# Nanobody edits against a YCII-related protein

The target is a YCII-related domain-containing protein from Aspergillaceae, possibly a single domain of it: MAIGTAATHRFLAVIPDKIGVLGKRMEVRGEHKNGVKLLIESGVISLGGPTLVSHPLVGEEPQINGSVLLLNADTQEEILEIVRQDIYTTSGVWDLQNIRILPLGF

The binder is a nanobody, which starts as: QVQLQESGGGLVQPGGSLRLSCAASGSDFRLNSYGWYRQVPGKERELVATINIYGITKFADSARGRFTISRGNAKNTVYLQMNNLKPEDTAVYYCWSKRITGGRGDTWGQGTQVTVSS

Here is the predicted structure of the unmutated complex.
Amino acid sequence: MAIGTAATHRFLAVIPDKIGVLGKRMEVRGEHKNGVKLLIESGVISLGGPTLVSHPLVGEEPQINGSVLLLNADTQEEILEIVRQDIYTTSGVWDLQNIRILPLGF
Amino acid sequence: QVQLQESGGGLVQPGGSLRLSCAASGSDFRLNSYGWYRQVPGKERELVATINIYGITKFADSARGRFTISRGNAKNTVYLQMNNLKPEDTAVYYCWSKRITGGRGDTWGQGTQVTVSS
Repeated sequence: MAIGTAATHRFLAVIPDKIGVLGKRMEVRGEHKNGVKLLIESGVISLGGPTLVSHPLVGEEPQINGSVLLLNADTQEEILEIVRQDIYTTSGVWDLQNIRILPLGF
Repeated sequence: QVQLQESGGGLVQPGGSLRLSCAASGSDFRLNSYGWYRQVPGKERELVATINIYGITKFADSARGRFTISRGNAKNTVYLQMNNLKPEDTAVYYCWSKRITGGRGDTWGQGTQVTVSS
């Protein structure tokens, strides 16, 4: 019997922050990092980090405006479930109404 | 793929307590949500409680306040503590699991009978 495995697809999630939430983002950043640790170790998330308004000039503070995640999943709905439960969502940092999830060809 | 084995069911008087256990084996214990459903003959399975990979719980209205769900630290085991049991809680209780990504859908145990009667 051939046992089929669900195909694992690669997705890029670009998740903007809500307006005016940088303080809250910094406050819960440790909890966020703890929450995604298992996903990173398992390979569900292969890359992640903040996005910026622009790269800062020398001496400027970076202006974080969201997050990017590279994920392995079967469907976009699996990704939505992951991000919906993240502390950044439940604490009011991430603006999921404006999330972009791009299926990747590689 | 995770494999699920329930235990702890039995006969109990109204107002009593039972603790159900669900031993999960195989890979991926921490990448799964777990839960308990129950089924009365002639009815569909209904949710009792779930616990996700972050430890966030959800309960059916009928269970809220009387039941608790937890994941055992190093034992790969999920527990349902049922207190103040009522005859309406009589059912076969199934352990349930769903992988966060890339799984083959829901995984079920074989079920354990809980009977609440005097």

The site combines the target's helical residues G35, L38, L39, S42, E78, I82 and Q85 with nearby strand and loop residues such as V44, A73 and D74. The nanobody meets it with all three binding loops, CDR1, CDR2 and CDR3. Residues are numbered sequentially along each chain, without an antibody numbering scheme. Every structure and every effect on binding here comes from a computer model, and none is measured.

1. The binder's L31, in CDR1, rests against the target's L38 and S42. What does L31T do? The variant is less likely to bind, by the model, and has no reliable placement on the target. Threonine is shorter and more polar than leucine, so it probably covers the nonpolar L38 less well.

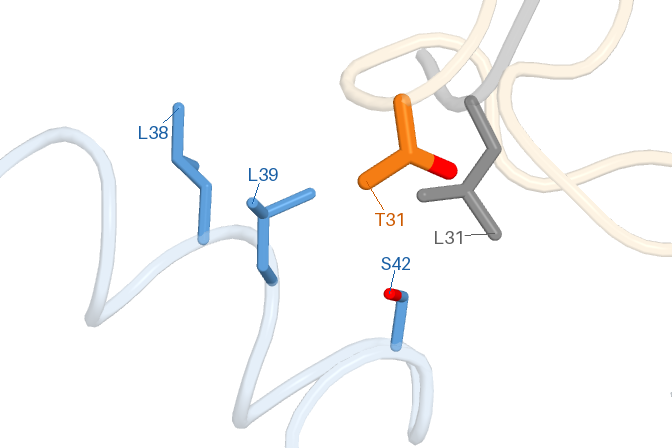
L31T beside the target's L38, L39 and S42, with the old side chain gray, the new one orange and target residues blue. Dashes in these pictures mark polar contacts in a single prediction; a bond that most other predictions lack is treated as absent in the text.

2. The binder's I56, in CDR2, only grazes the target's Q85. How does I56G fare? The model finds it more likely to bind, and the edit is carried forward. G56 makes no lasting contact, but its neighbors gain: N52 packs against the target's Q85, I53 meets L39, and Y54 hydrogen-bonds to the backbone of I82. Less bulk or a more flexible backbone may let the loop settle closer.

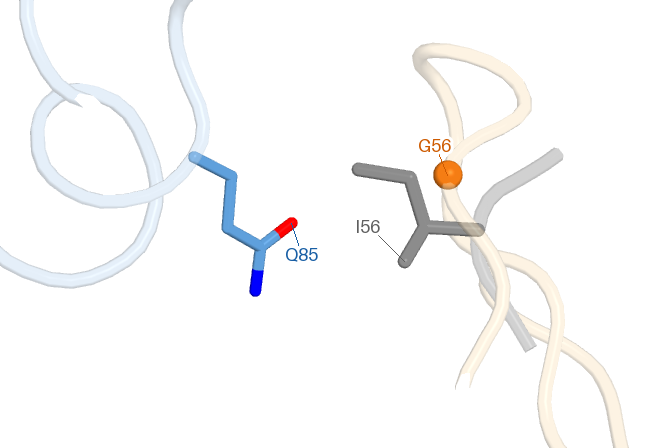
I56G near the target's Q85.

3. In CDR1, R30 lies against the target's L38, and L31 against L38 and S42. What comes of R30K+L31I? Binding is predicted to be less likely than for the best design so far. K30 merely brushes the target's L38 and E41, while I31 touches V44 instead. Both edits keep their chemical class, so the changed shapes may loosen the hold on L38, though their effects cannot be separated.

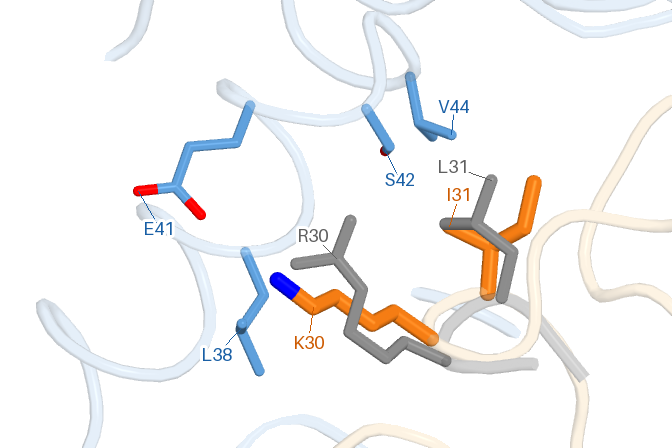
R30K+L31I with the target's L38, E41, S42 and V44.

4. In CDR3, T101 sits against the target's A73 and E78, while R104 has no stable partner. What is the effect of T101W+R104Y? The variant is far less likely to bind, by the model, which cannot place it with confidence. Tryptophan may be too large for threonine's spot, but either edit could contribute.

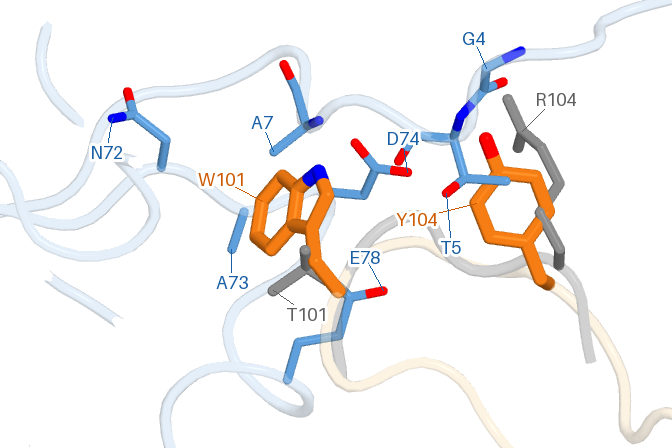
T101W+R104Y laid onto the earlier design's pose, near the target's N72, A73, D74 and E78.

5. The backbone of the binder's G102, in CDR3, hydrogen-bonds to the target's E78. What happens with G102S? Binding becomes far less likely in the prediction, and no dependable pose emerges. The serine side chain may crowd this close approach, or its hydroxyl may disturb the loop's hydrogen bonding.

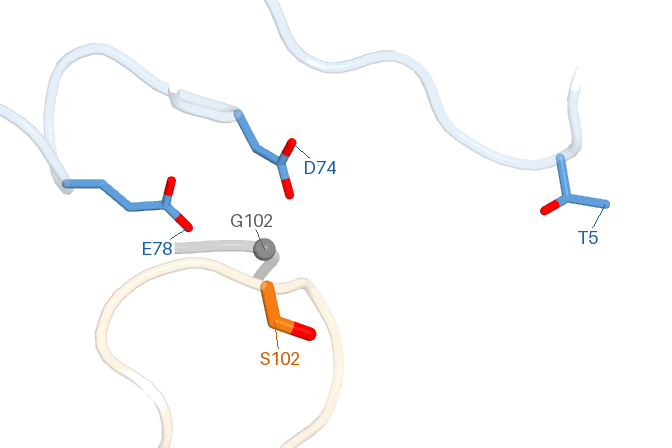
G102S near the target's T5, D74 and E78.

6. T101G+R104L removes the binder side chain that meets the target's A73 and E78, and makes the noncontacting position 104 nonpolar. How does it compare? The model rates it far less likely to bind and settles on no clear pose. Losing threonine's packing is a plausible cause, although R104L is not ruled out.

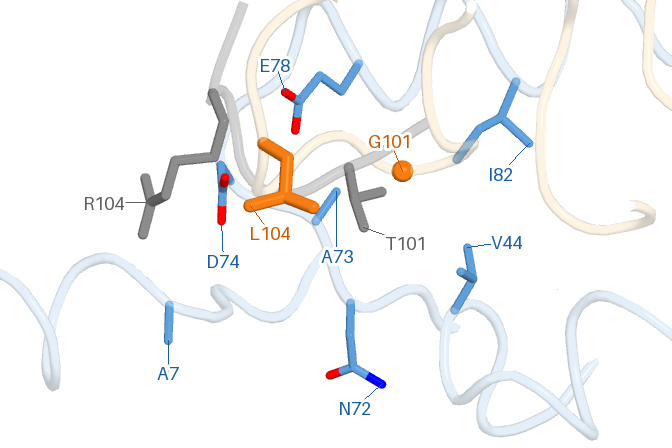
T101G+R104L with the target's V44, A73, D74, E78 and I82.

7. T101Y+R104T puts a ring where the binder's threonine meets the target's A73 and E78, and shortens the unpartnered residue 104. What follows? This variant is far less likely to bind, by the model, and its position on the target is uncertain. Bulk at 101 is a suspect, but so is the loss of arginine.

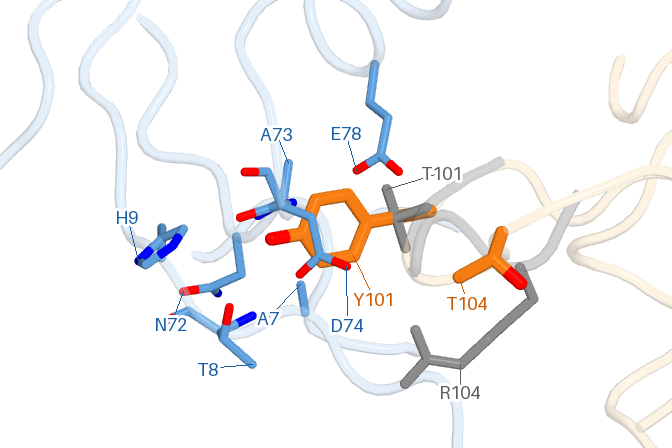
T101Y+R104T laid onto the earlier design's pose, near the target's N72, A73, D74 and E78.

8. What does T101Y do alone, at the same contact with the target's A73 and E78? Predicted binding is again far less likely, with no trustworthy pose. Tyrosine at 101 is therefore enough to cause the drop with R104 intact. Since glycine also appears in a much poorer variant, the site probably needs a close fit that neither a ring nor an absent side chain supplies.

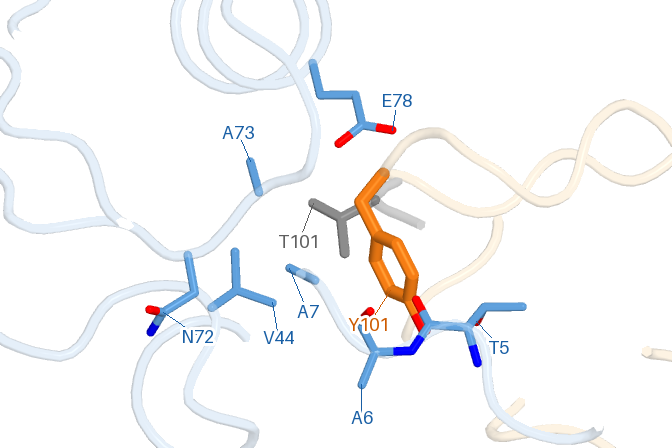
T101Y laid onto the earlier design's pose, near the target's V44, N72, A73 and E78.

9. In the best design so far, I100 of CDR3 only skims the target's L39 and E78. How does I100V fare? It is about as likely to bind, by the model, and is not carried forward. V100 packs against the target's I82. Valine keeps isoleucine's branching next to the backbone and its nonpolar character, which may explain the even exchange.

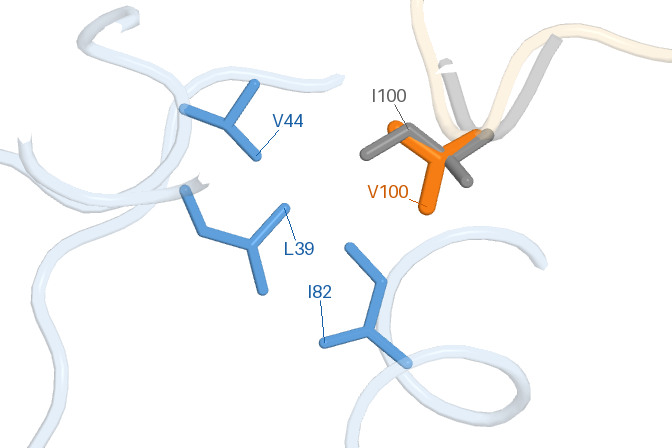
I100V with the target's L39, V44 and I82.

10. The binder's N52, in CDR2, packs against and hydrogen-bonds to the target's Q85, while I100 lightly touches L39 and E78. What does N52P+I100L do? The model judges binding far less likely and offers no firm pose. Proline cannot reproduce asparagine's side-chain hydrogen bond, and leucine branches differently from isoleucine, so either might be responsible.

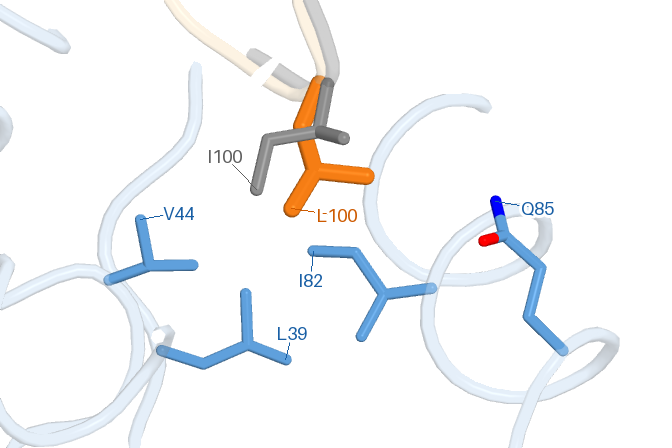
I100L near the target's L39, V44, I82 and Q85.

11. What about N52P alone, replacing that partner of the target's Q85? It too is far less likely to bind, by the model, and lacks a convincing placement. Proline suffices for the drop, perhaps by removing the amide and constraining CDR2's backbone. The effect of I100L remains open.

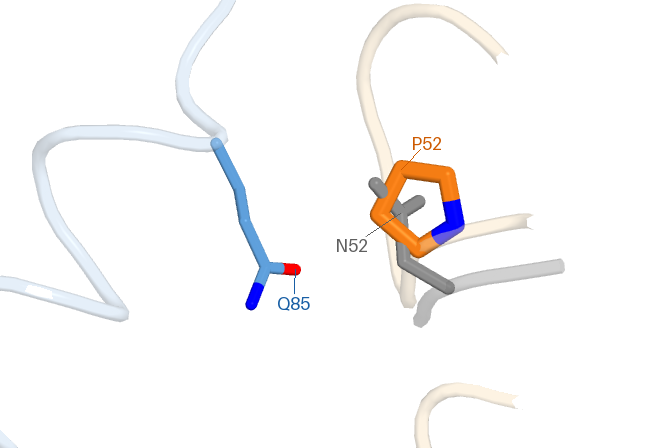
N52P near the target's Q85.

12. N52D+T101K places a negative charge at the binder's contact with the target's Q85, and a positive one at its contact with A73 and E78. What is the result? Binding is computed to be far less likely, with no settled pose. Lysine might seem to suit the acidic E78, but it may be too long, and aspartate lacks asparagine's side-chain hydrogen bond donor. Neither edit is isolated.

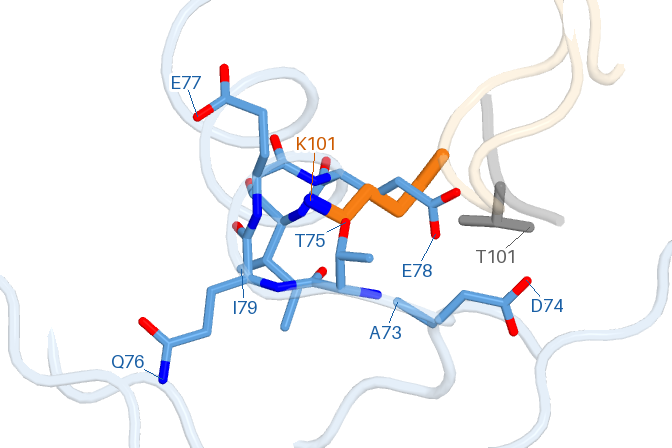
T101K laid onto the earlier design's pose, near the target's A73, D74, E77 and E78.

13. Neither N32 in CDR1 nor K58 in CDR2 keeps a contact with the target. What does N32H+K58N do? The variant is more likely to bind, by the model, and both edits are carried forward. H32 and N58 make no lasting contact either, so the contacts do not explain the gain, and neither edit can be credited alone.

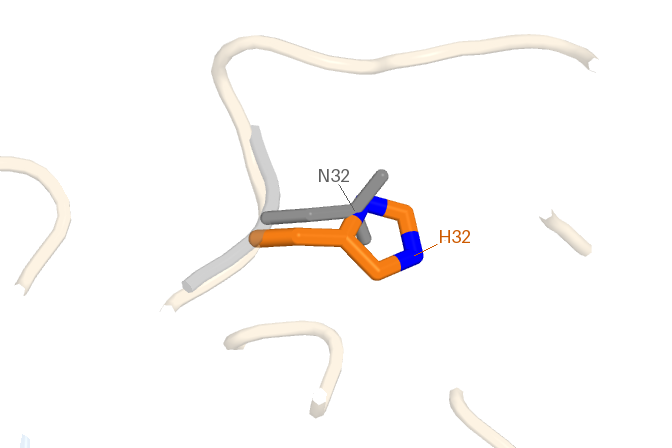
N32H, with no target residue close enough to be drawn.

14. The binder's Y54, in CDR2, now lies against the target's G35, L39, Q85 and D86 and hydrogen-bonds to the backbone of I82. How does Y54L compare? The model finds it less likely to bind. L54 keeps only G35 and Q85, presumably because it lacks the broad ring and hydroxyl. In CDR3, G102 loses its bond to the target's E78, while T101 gains packing against V44 and hydrogen bonds to E78 and the D74 backbone.

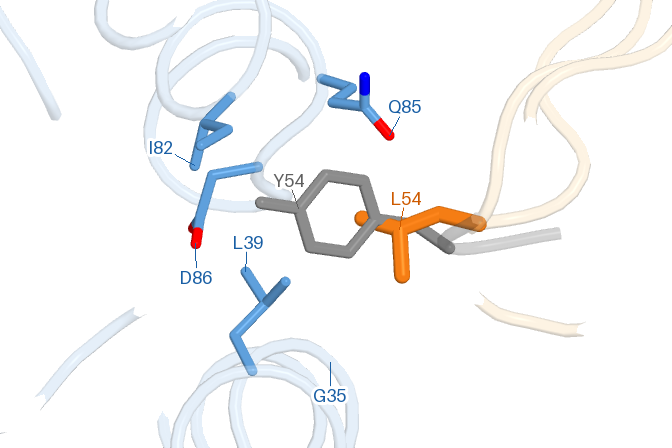
Y54L with the target's G35, L39, I82, Q85 and D86.

15. At this stage the binder's I100 packs against the target's I82, and the G102 backbone bonds to E78. What comes of I100V+G102A? Binding is more likely, by the model, and both edits are carried forward. V100 keeps I82, and the A102 backbone bonds to the target's D74. T101 trades packing against E78 for a hydrogen bond to it, reaches V44 and bonds to the D74 backbone.

Alanine may steady the loop without serine's hydroxyl. I100V alone was neutral, but in an earlier design, so the credit stays with the pair. The same T101 contacts appear with Y54L, so they do not guarantee a gain.

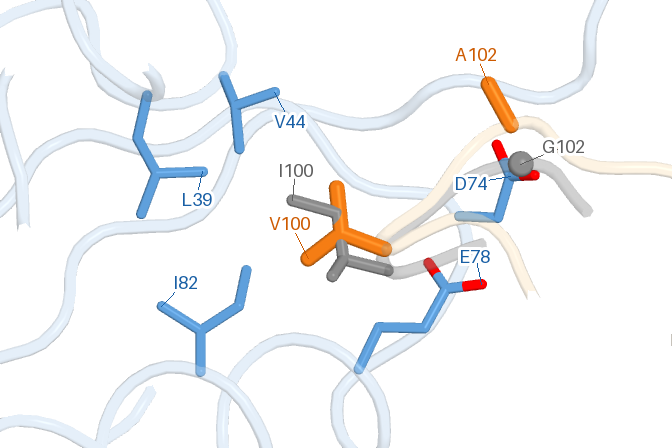
I100V+G102A with the target's L39, V44, D74, E78 and I82.

16. Y54L+A102S changes the binder's ring that spans the target's G35, L39, I82, Q85 and D86, along with the residue whose backbone bonds to D74. How does it fare? It is far less likely to bind, by the model, and cannot be placed reliably. Leucine at 54 and serine at 102 were each unfavorable in earlier designs, so both probably contribute.

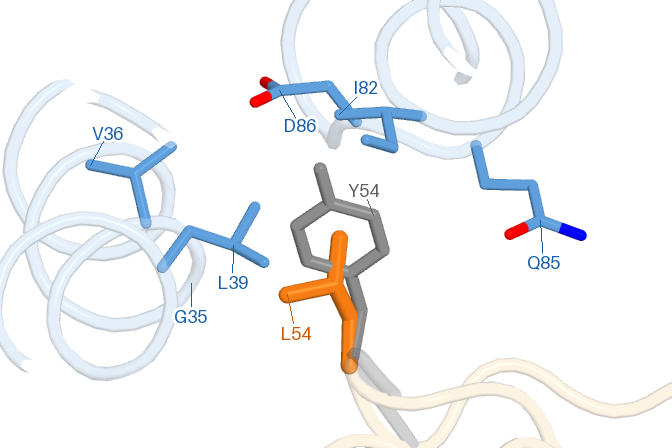
Y54L laid onto the earlier design's pose, near the target's G35, L39, I82, Q85 and D86.

17. Y54T+V100L changes that same ring and the binder's valine against the target's I82. What happens? The model makes binding far less likely and finds no secure pose. Threonine probably covers too little of tyrosine's patch. Leucine at 100 may also fit poorly, but it is never tested alone.

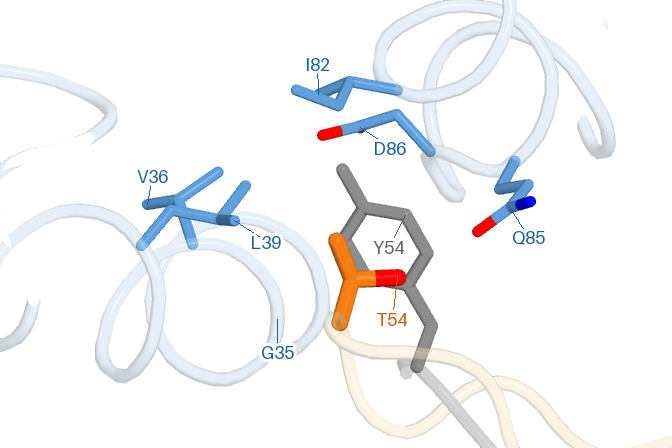
Y54T near the target's G35, L39, I82, Q85 and D86.

The best design overall is variant 15, carrying N32H+I56G+K58N+I100V+G102A. By the model it is far more likely to bind than the starting nanobody, although its predicted interface is only moderately confident.

Its sequence is: QVQLQESGGGLVQPGGSLRLSCAASGSDFRLHSYGWYRQVPGKERELVATINIYGGTNFADSARGRFTISRGNAKNTVYLQMNNLKPEDTAVYYCWSKRVTAGRGDTWGQGTQVTVSS

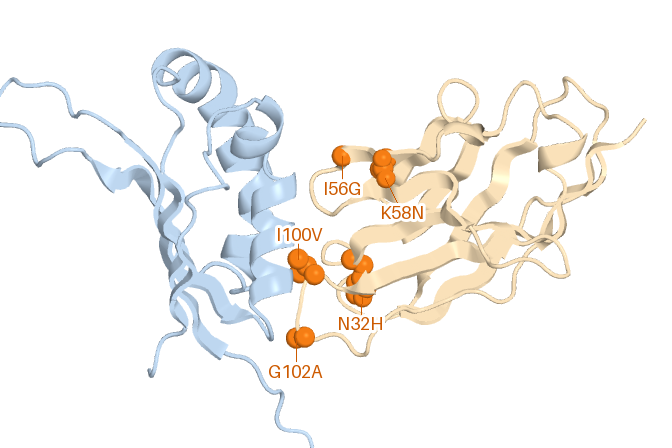
The final complex, with the target pale blue, the binder pale orange and side chains that differ from the start as orange spheres.

The predictions favor a binder that covers the target's exposed helical side chains and hydrogen-bonds to D74 and E78. In CDR1, they favor R30 and L31 against the target's L38. In CDR2, they favor the amide of N52 beside Q85, the nonpolar I53 on L39, and a tyrosine at 54 for broad packing and a bond to the I82 backbone, with glycine at 56. H32 and N58 help as a pair, for reasons the contacts do not show.

In CDR3, the predictions favor valine or isoleucine at 100 against the target's I82, and a compact threonine at 101 that both packs and hydrogen-bonds. At 102 they favor alanine, tested together with V100, with its backbone bonding to D74. They argue against threonine at 31, proline at 52, leucine at 54, tyrosine at 101 and serine at 102. Every other replacement tried at the binder's 52, 54 and 101 also fares poorly, though only alongside a second edit.